A phenylalanine on a loop of Cas2, a bacterial CRISPR-associated endoribonuclease, sat amid a cluster of side chains from a 117-residue nanobody. Every structure and outcome here was predicted by a model, and none was measured.

Target sequence: MWMLVMFDLPVLEKAERKAASAFRNTLLDLGFEMSQFSVYLRFCTSQAQLDTLCKSVEQCLPEGGKVHVLQFTDKQYERTITYQGKSRQPSKKAPDQFDLF

Starting nanobody: EVQLVESGGGLVQPGRSLTLSCAASGFSVSDYEMGWYRQAPGKQRELVAAIVDEDTYYADSVKGRFTISRDNAKNSIYLQMNSLRPEDTALYYCAANELASLGEIYWGQGTQVTVSS

Predicted structure:
Amino acid sequence: MWMLVMFDLPVLEKAERKAASAFRNTLLDLGFEMSQFSVYLRFCTSQAQLDTLCKSVEQCLPEGGKVHVLQFTDKQYERTITYQGKSRQPSKKAPDQFDLF
Amino acid sequence: EVQLVESGGGLVQPGRSLTLSCAASGFSVSDYEMGWYRQAPGKQRELVAAIVDEDTYYADSVKGRFTISRDNAKNSIYLQMNSLRPEDTALYYCAANELASLGEIYWGQGTQVTVSS
């Protein structure tokens, strides 16, 4: 299972920039990886782990902006279609299940 | 107009070092998420390193070998690439995005890095 967090946060005020930075660092501390700017991705081994992480993310939300938390099965993630301009790119794969043990 | 101009790519032998530079114009690099992406033939463009505010991020494949840095006075970012391997061969892109935003990512033209004997 995969968890994707993407966000659009206010950063005009110094306190807002600090809050955005703190949220980003919290995601990294929770084991998310930056997939691209403002998009963070984490593999989850179970629904229970995903539910726990979702609660942890909720507890650390900044006051402003918008945060999306998306959930995917490994199969749905492997079906991701990526384009670079009009050119379709090769698909990424989920981690090998043997690597999880 | 937002522009990103990479330089410093080239052909190097495995185990050697290379420094990439990206000069930005039309915005301040301190107010943007700045980073380096790479794309090898037949693969997706992937994030290699990012500098966001005072924090840095590195892909696992380059941790301990690559270092991103920012020079606000020159409005530039750099990628120091040490202990280069053949799998680091790719077209390297400078990229910029407004801080904490899902807005448009601005791309440079890319600079080729080739690591071979």

Numbering ran sequentially along each chain, with no antibody scheme. That phenylalanine, target F37, touched binder E33, Y37, A95, N97 and I105. Each round mutated the best design so far, called the parent.

Round 1 made S101T in CDR3, and the variant was predicted to bind about as strongly as the parent. Threonine kept the backbone hydrogen bond to target S38. Elsewhere, binder Q44 gained a hydrogen bond to target T82, while binder A100 lost its contact with target F7. The parent stayed.

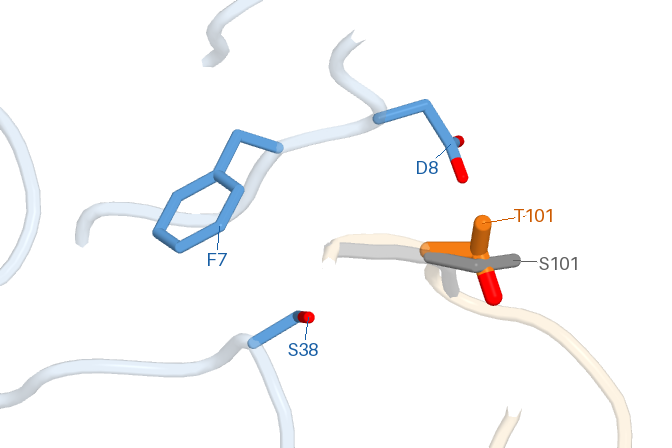
S101T beside target F7, D8 and S38, with the old side chain gray, the new one orange and target residues blue. Throughout, dashed lines are the polar contacts of just the one model drawn; some don't hold up in repeat predictions, and the text doesn't count them.

For V52N+N97R in round 2, the computed affinity declined sharply. V52 in CDR2 had rested against target R24, and N97 in CDR3 against target F37. The variant could not be placed reliably. A long, charged arginine may have suited the aromatic ring poorly, but the two mutations were not separated.

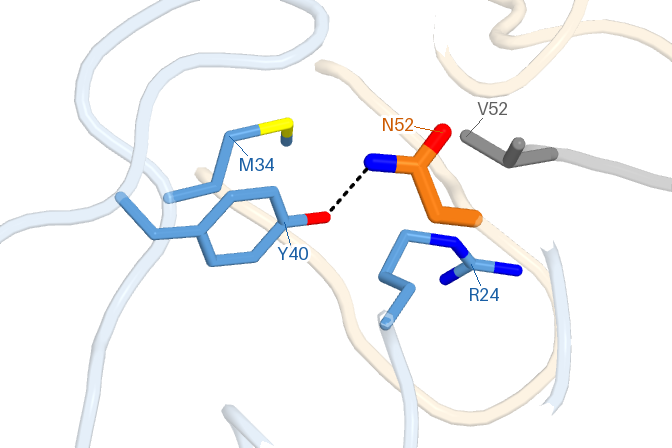
V52N near target R24, M34 and Y40.

Round 3, G35Y versus the parent: predicted far worse. This CDR1 glycine had only grazed target F37, and tyrosine left no dependable pose. The absence of a side chain probably made room for the target's ring.

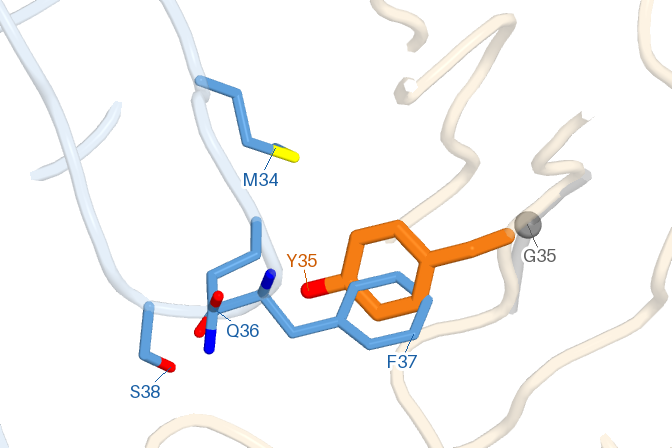
G35Y laid onto the parent's pose, with target M34, Q36, F37 and S38.

In round 4, A50L+Y57W appeared to impair modelled binding. Both CDR2 residues had contacted target M34. In a shifted pose, L50 met target R24 instead, and W57 lay against target N25 and L28, hydrogen-bonding to target D29. New salt bridges formed to target R24 and K14, but binder S30 and D31 let go of target R17, and binder E33 lost its bond to target S38. The added bulk may have pushed the nanobody out of a better fit.

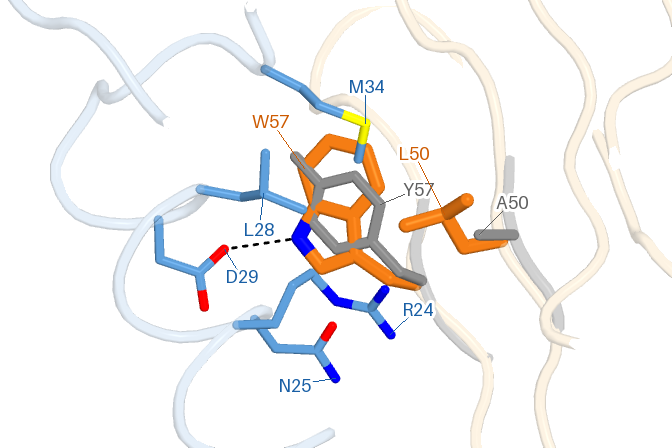
A50L+Y57W with the old binder laid onto the new pose, beside target R24, N25, L28, D29 and M34.

The S101G variant of round 5 was predicted to bind much less strongly. Serine's backbone had bonded to target S38, and although glycine could in principle do the same, no trustworthy pose emerged. Its flexibility may have loosened CDR3.

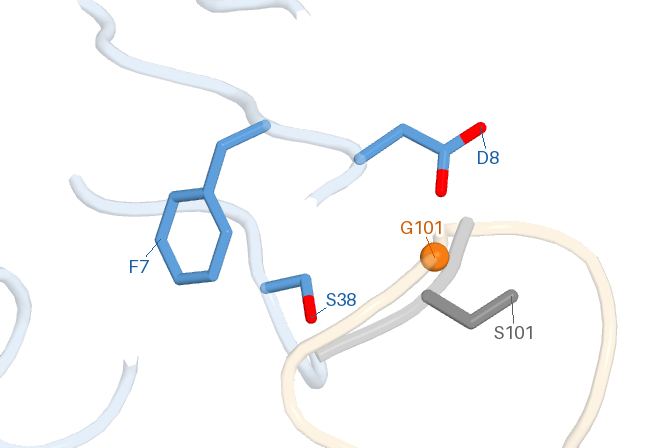
S101G near target F7, D8 and S38.

With A95Y in round 6, the predicted affinity fell steeply. The small CDR3 alanine had sat against target F37, and the variant's placement was uncertain. As at binder position 35, tyrosine probably took up space that the target's ring needed.

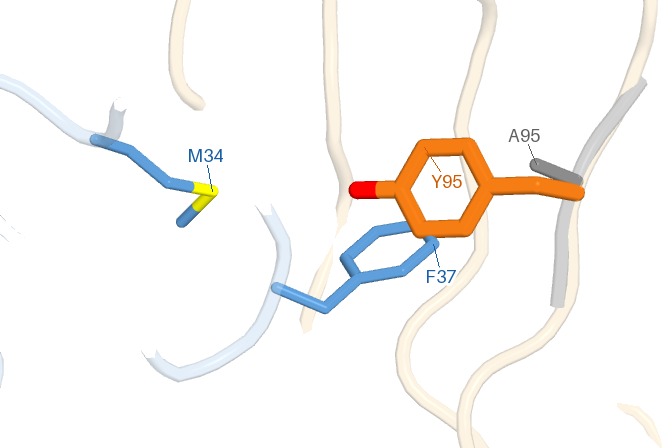
A95Y laid onto the parent's pose, with target M34 and F37.

Round 7, N97Q versus the parent: predicted better. Glutamine contacted target F37 as asparagine had, and binder A100 lost contact with target F7, so the contacts did not explain the gain. One extra methylene may have let the neutral amide settle more comfortably by the ring. This variant became the parent.

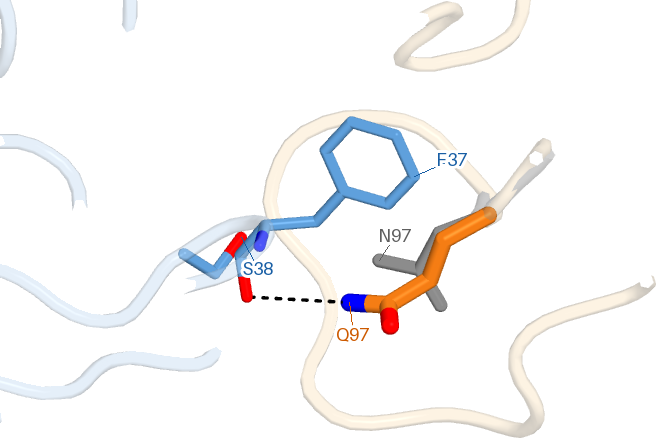
N97Q beside target F37 and S38.

In round 8, D31Y+S101H appeared to impair modelled binding severely. In the parent, D31 of CDR1 formed a salt bridge with target R17, and S101 hydrogen-bonded to target D8 as well as S38. The variant had no reliable pose. Lost charge pairing, crowding by histidine, or both could have been responsible.

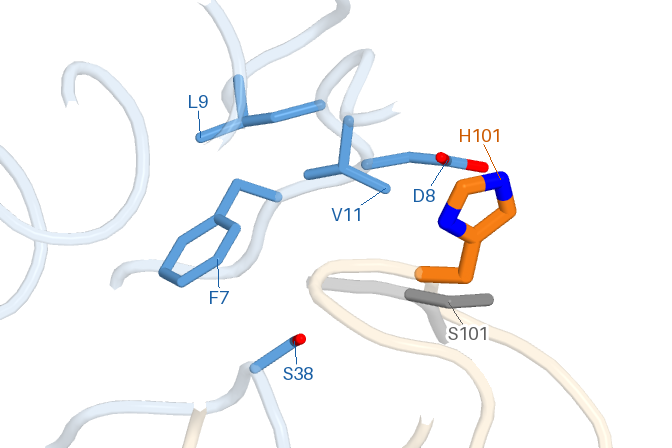
S101H among target F7, D8, L9, V11 and S38.

The E33D+E98P variant of round 9 was expected to bind less strongly. The shorter D33 in CDR1 still touched target F37 but lost glutamate's hydrogen bonds to target S38, and binder A50 came away from target M34. Neither residue at binder position 98 had a steady target contact, though proline may have strained the CDR3 backbone. Neither mutation could be blamed alone.

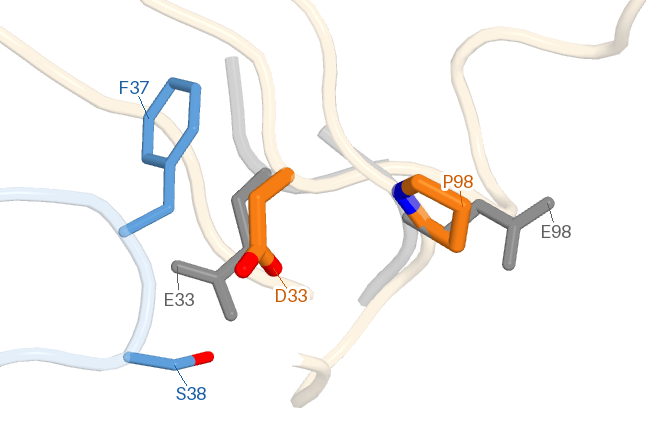
E33D+E98P with target F37 and S38.

For D53S+Y57S in round 10, the computed affinity dropped greatly. These CDR2 mutations removed the carboxylate paired with target R17 and the ring lying on target E33 and M34. No convincing pose remained, plausibly because serine could replace neither the charge nor the broad surface.

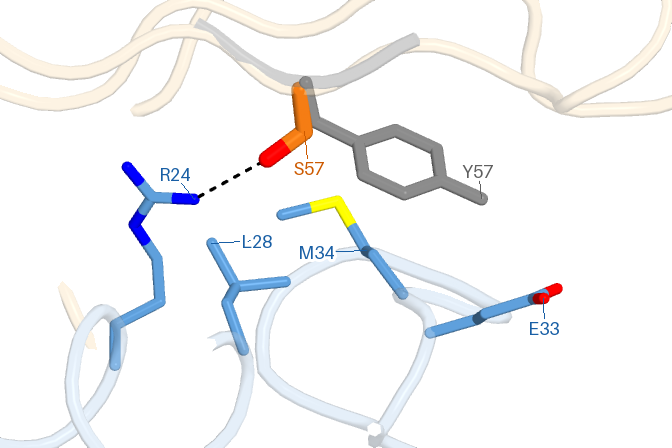
Y57S near target R24, L28, E33 and M34.

Round 11, E33D+S101T versus the parent: predicted better. D33 stayed against target F37, and T101 kept the backbone bond to target S38. Yet position 33 gave up its bonds to target S38, position 101 lost its bond to target D8, and binder L99 left target R17. These losses did not account for the improvement. S101T alone had been neutral before N97Q, so credit belonged to the pair in this background, and both were carried forward. The result also made proline the likelier problem in round 9.

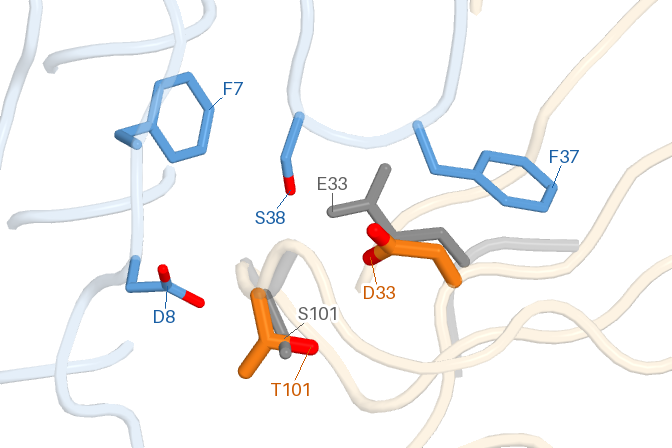
E33D+S101T with target F7, D8, F37 and S38.

In round 12, S30Y+D31Y appeared to weaken predicted binding. Y30 in CDR1 kept the backbone hydrogen bond to target R17 and added packing against it, but Y31 only brushed the arginine that aspartate had held in a salt bridge. Two bulky rings seemed a poor exchange for small polar residues beside this charged side chain.

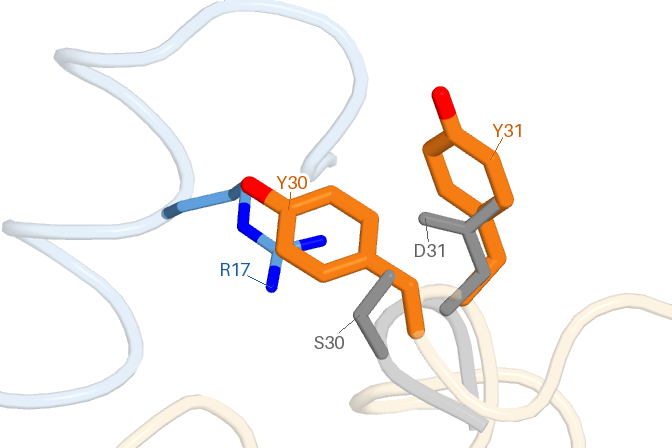
S30Y+D31Y around target R17.

The V52S+E98K variant of round 13 was predicted to bind more strongly. S52 preserved valine's contact with target R24 and added a backbone hydrogen bond to it, perhaps because a smaller side chain allowed a closer approach. K98, like the glutamate before it, made no lasting target contact, although the charge reversal could have acted indirectly. Their shares were unresolved, and both entered the parent.

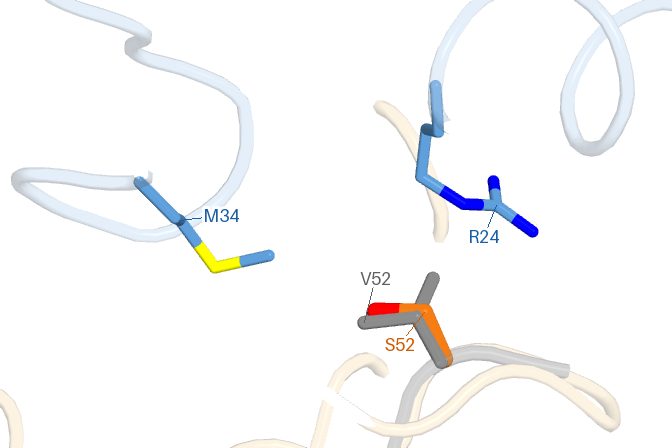
V52S beside target R24 and M34.

With L99E in round 14, the modelled affinity declined sharply. The CDR3 leucine had leaned on target V11, and the variant found no dependable pose. A carboxylate was probably a poor partner for that nonpolar side chain, even with target arginines nearby.

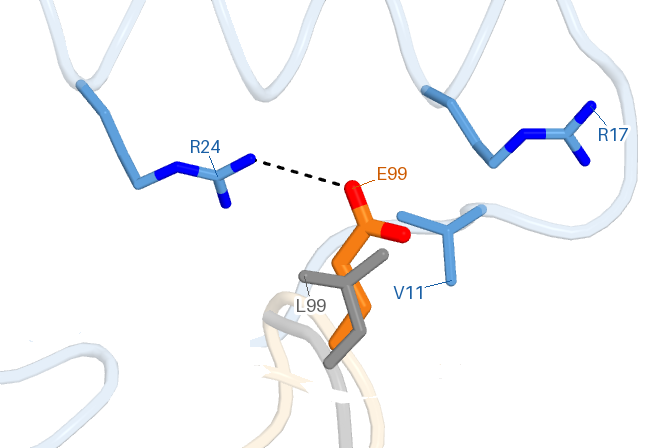
L99E near target V11, R17 and R24.

Round 15, G35E versus the parent: predicted far worse. Glycine had again just skimmed target F37, and the variant could not be placed with confidence. With an aromatic and an acidic replacement both faring badly, lack of room was the simplest shared explanation.

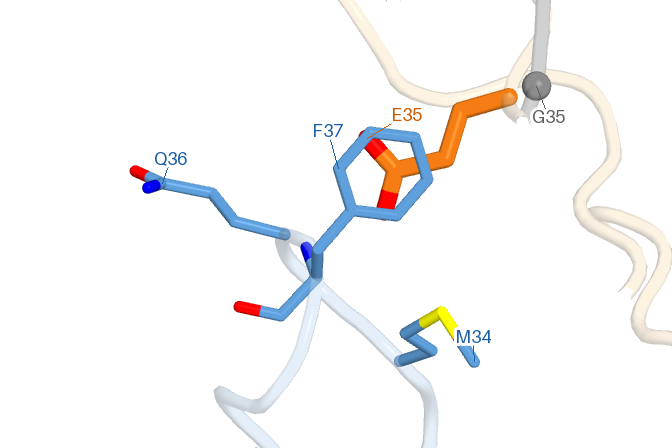
G35E laid onto the parent's pose, with target M34, Q36 and F37.

In round 16, D53W+L99Y appeared to impair computed binding. W53 traded the salt bridge with target R17 for packing along target R17, K18 and S21. Y99 kept target V11, reached R17 and A20, and bonded to the S21 backbone. Binder D33 gained a salt bridge to target R24, but binder S30 and D31 lost their bonds to target R17, as did S52 to target R24. The wider aromatic contact apparently failed to repay the disrupted polar network.

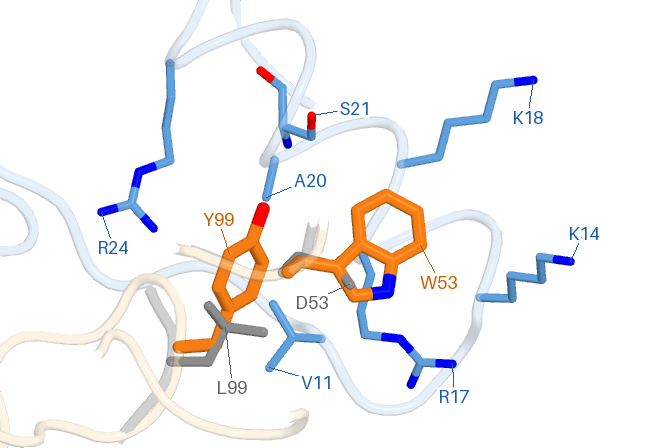
D53W+L99Y with target V11, R17, K18, A20, S21 and R24.

The S30Q+D31Q variant of round 17 was predicted to bind about as strongly as the parent, which was retained. Neither glutamine kept a steady hold on target R17, binder D53 went from a salt bridge to simple packing on it, and binder Y57 lost contact with target E33. This suggested that the bonds to R17 were dispensable here, and that a lost salt bridge alone did not explain round 12.

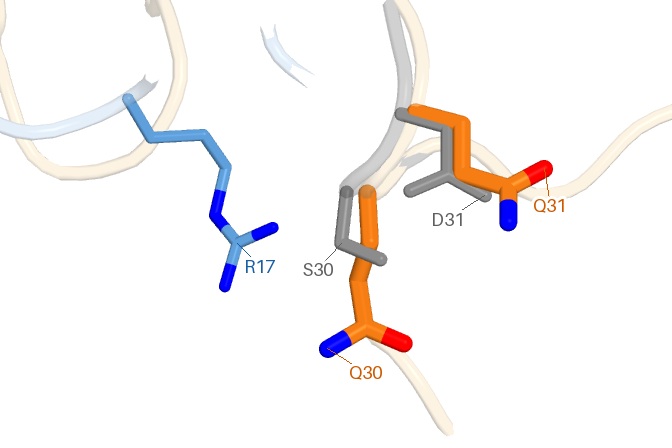
S30Q+D31Q near target R17.

The best design overall was the round 13 variant, carrying E33D+V52S+N97Q+E98K+S101T. It was predicted to be far better than the starting nanobody, with a confidently modelled interface.

Final nanobody: EVQLVESGGGLVQPGRSLTLSCAASGFSVSDYDMGWYRQAPGKQRELVAAISDEDTYYADSVKGRFTISRDNAKNSIYLQMNSLRPEDTALYYCAAQKLATLGEIYWGQGTQVTVSS

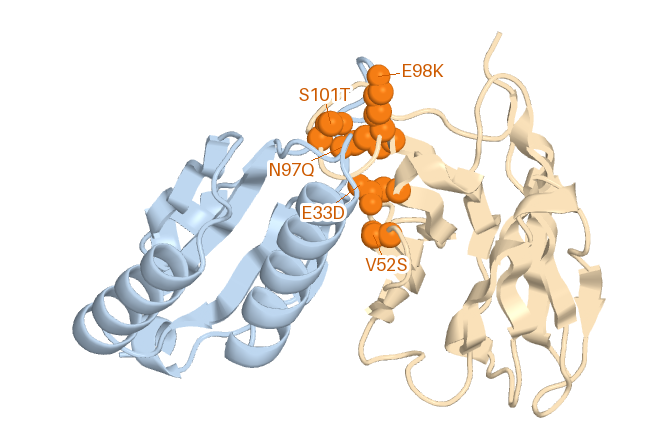
The whole final complex, with the target pale blue, the binder pale orange and side chains that differ from the start as orange spheres.

The predictions favored a close, uncrowded enclosure of target F37 by binder D33, Y37, A50, A95, Q97 and I105, with glycine at 35, a small side chain at 95 and glutamine over asparagine at 97. Further along CDR3, they favored nonpolar L99 against target V11 and serine or threonine at 101 beside target S38, while the unchanged L102 covered target M6 and F7. Target M34 was best served by small A50 and aromatic Y57, alongside framework L47. On the target's helix, the preferred binder residues were small and polar, with S52 at R24 and D53 at R17, though positions 30 and 31 tolerated glutamines. E33D+S101T and V52S+E98K earned their support as pairs.

The models disfavored bulk at binder 35 or 95, glycine at 101 and glutamate at 99. They also disfavored the pairs that brought in R97, P98 or H101, stripped D53 and Y57 down to serine, or set larger aromatic rings against the helix, even when those rings made new contacts.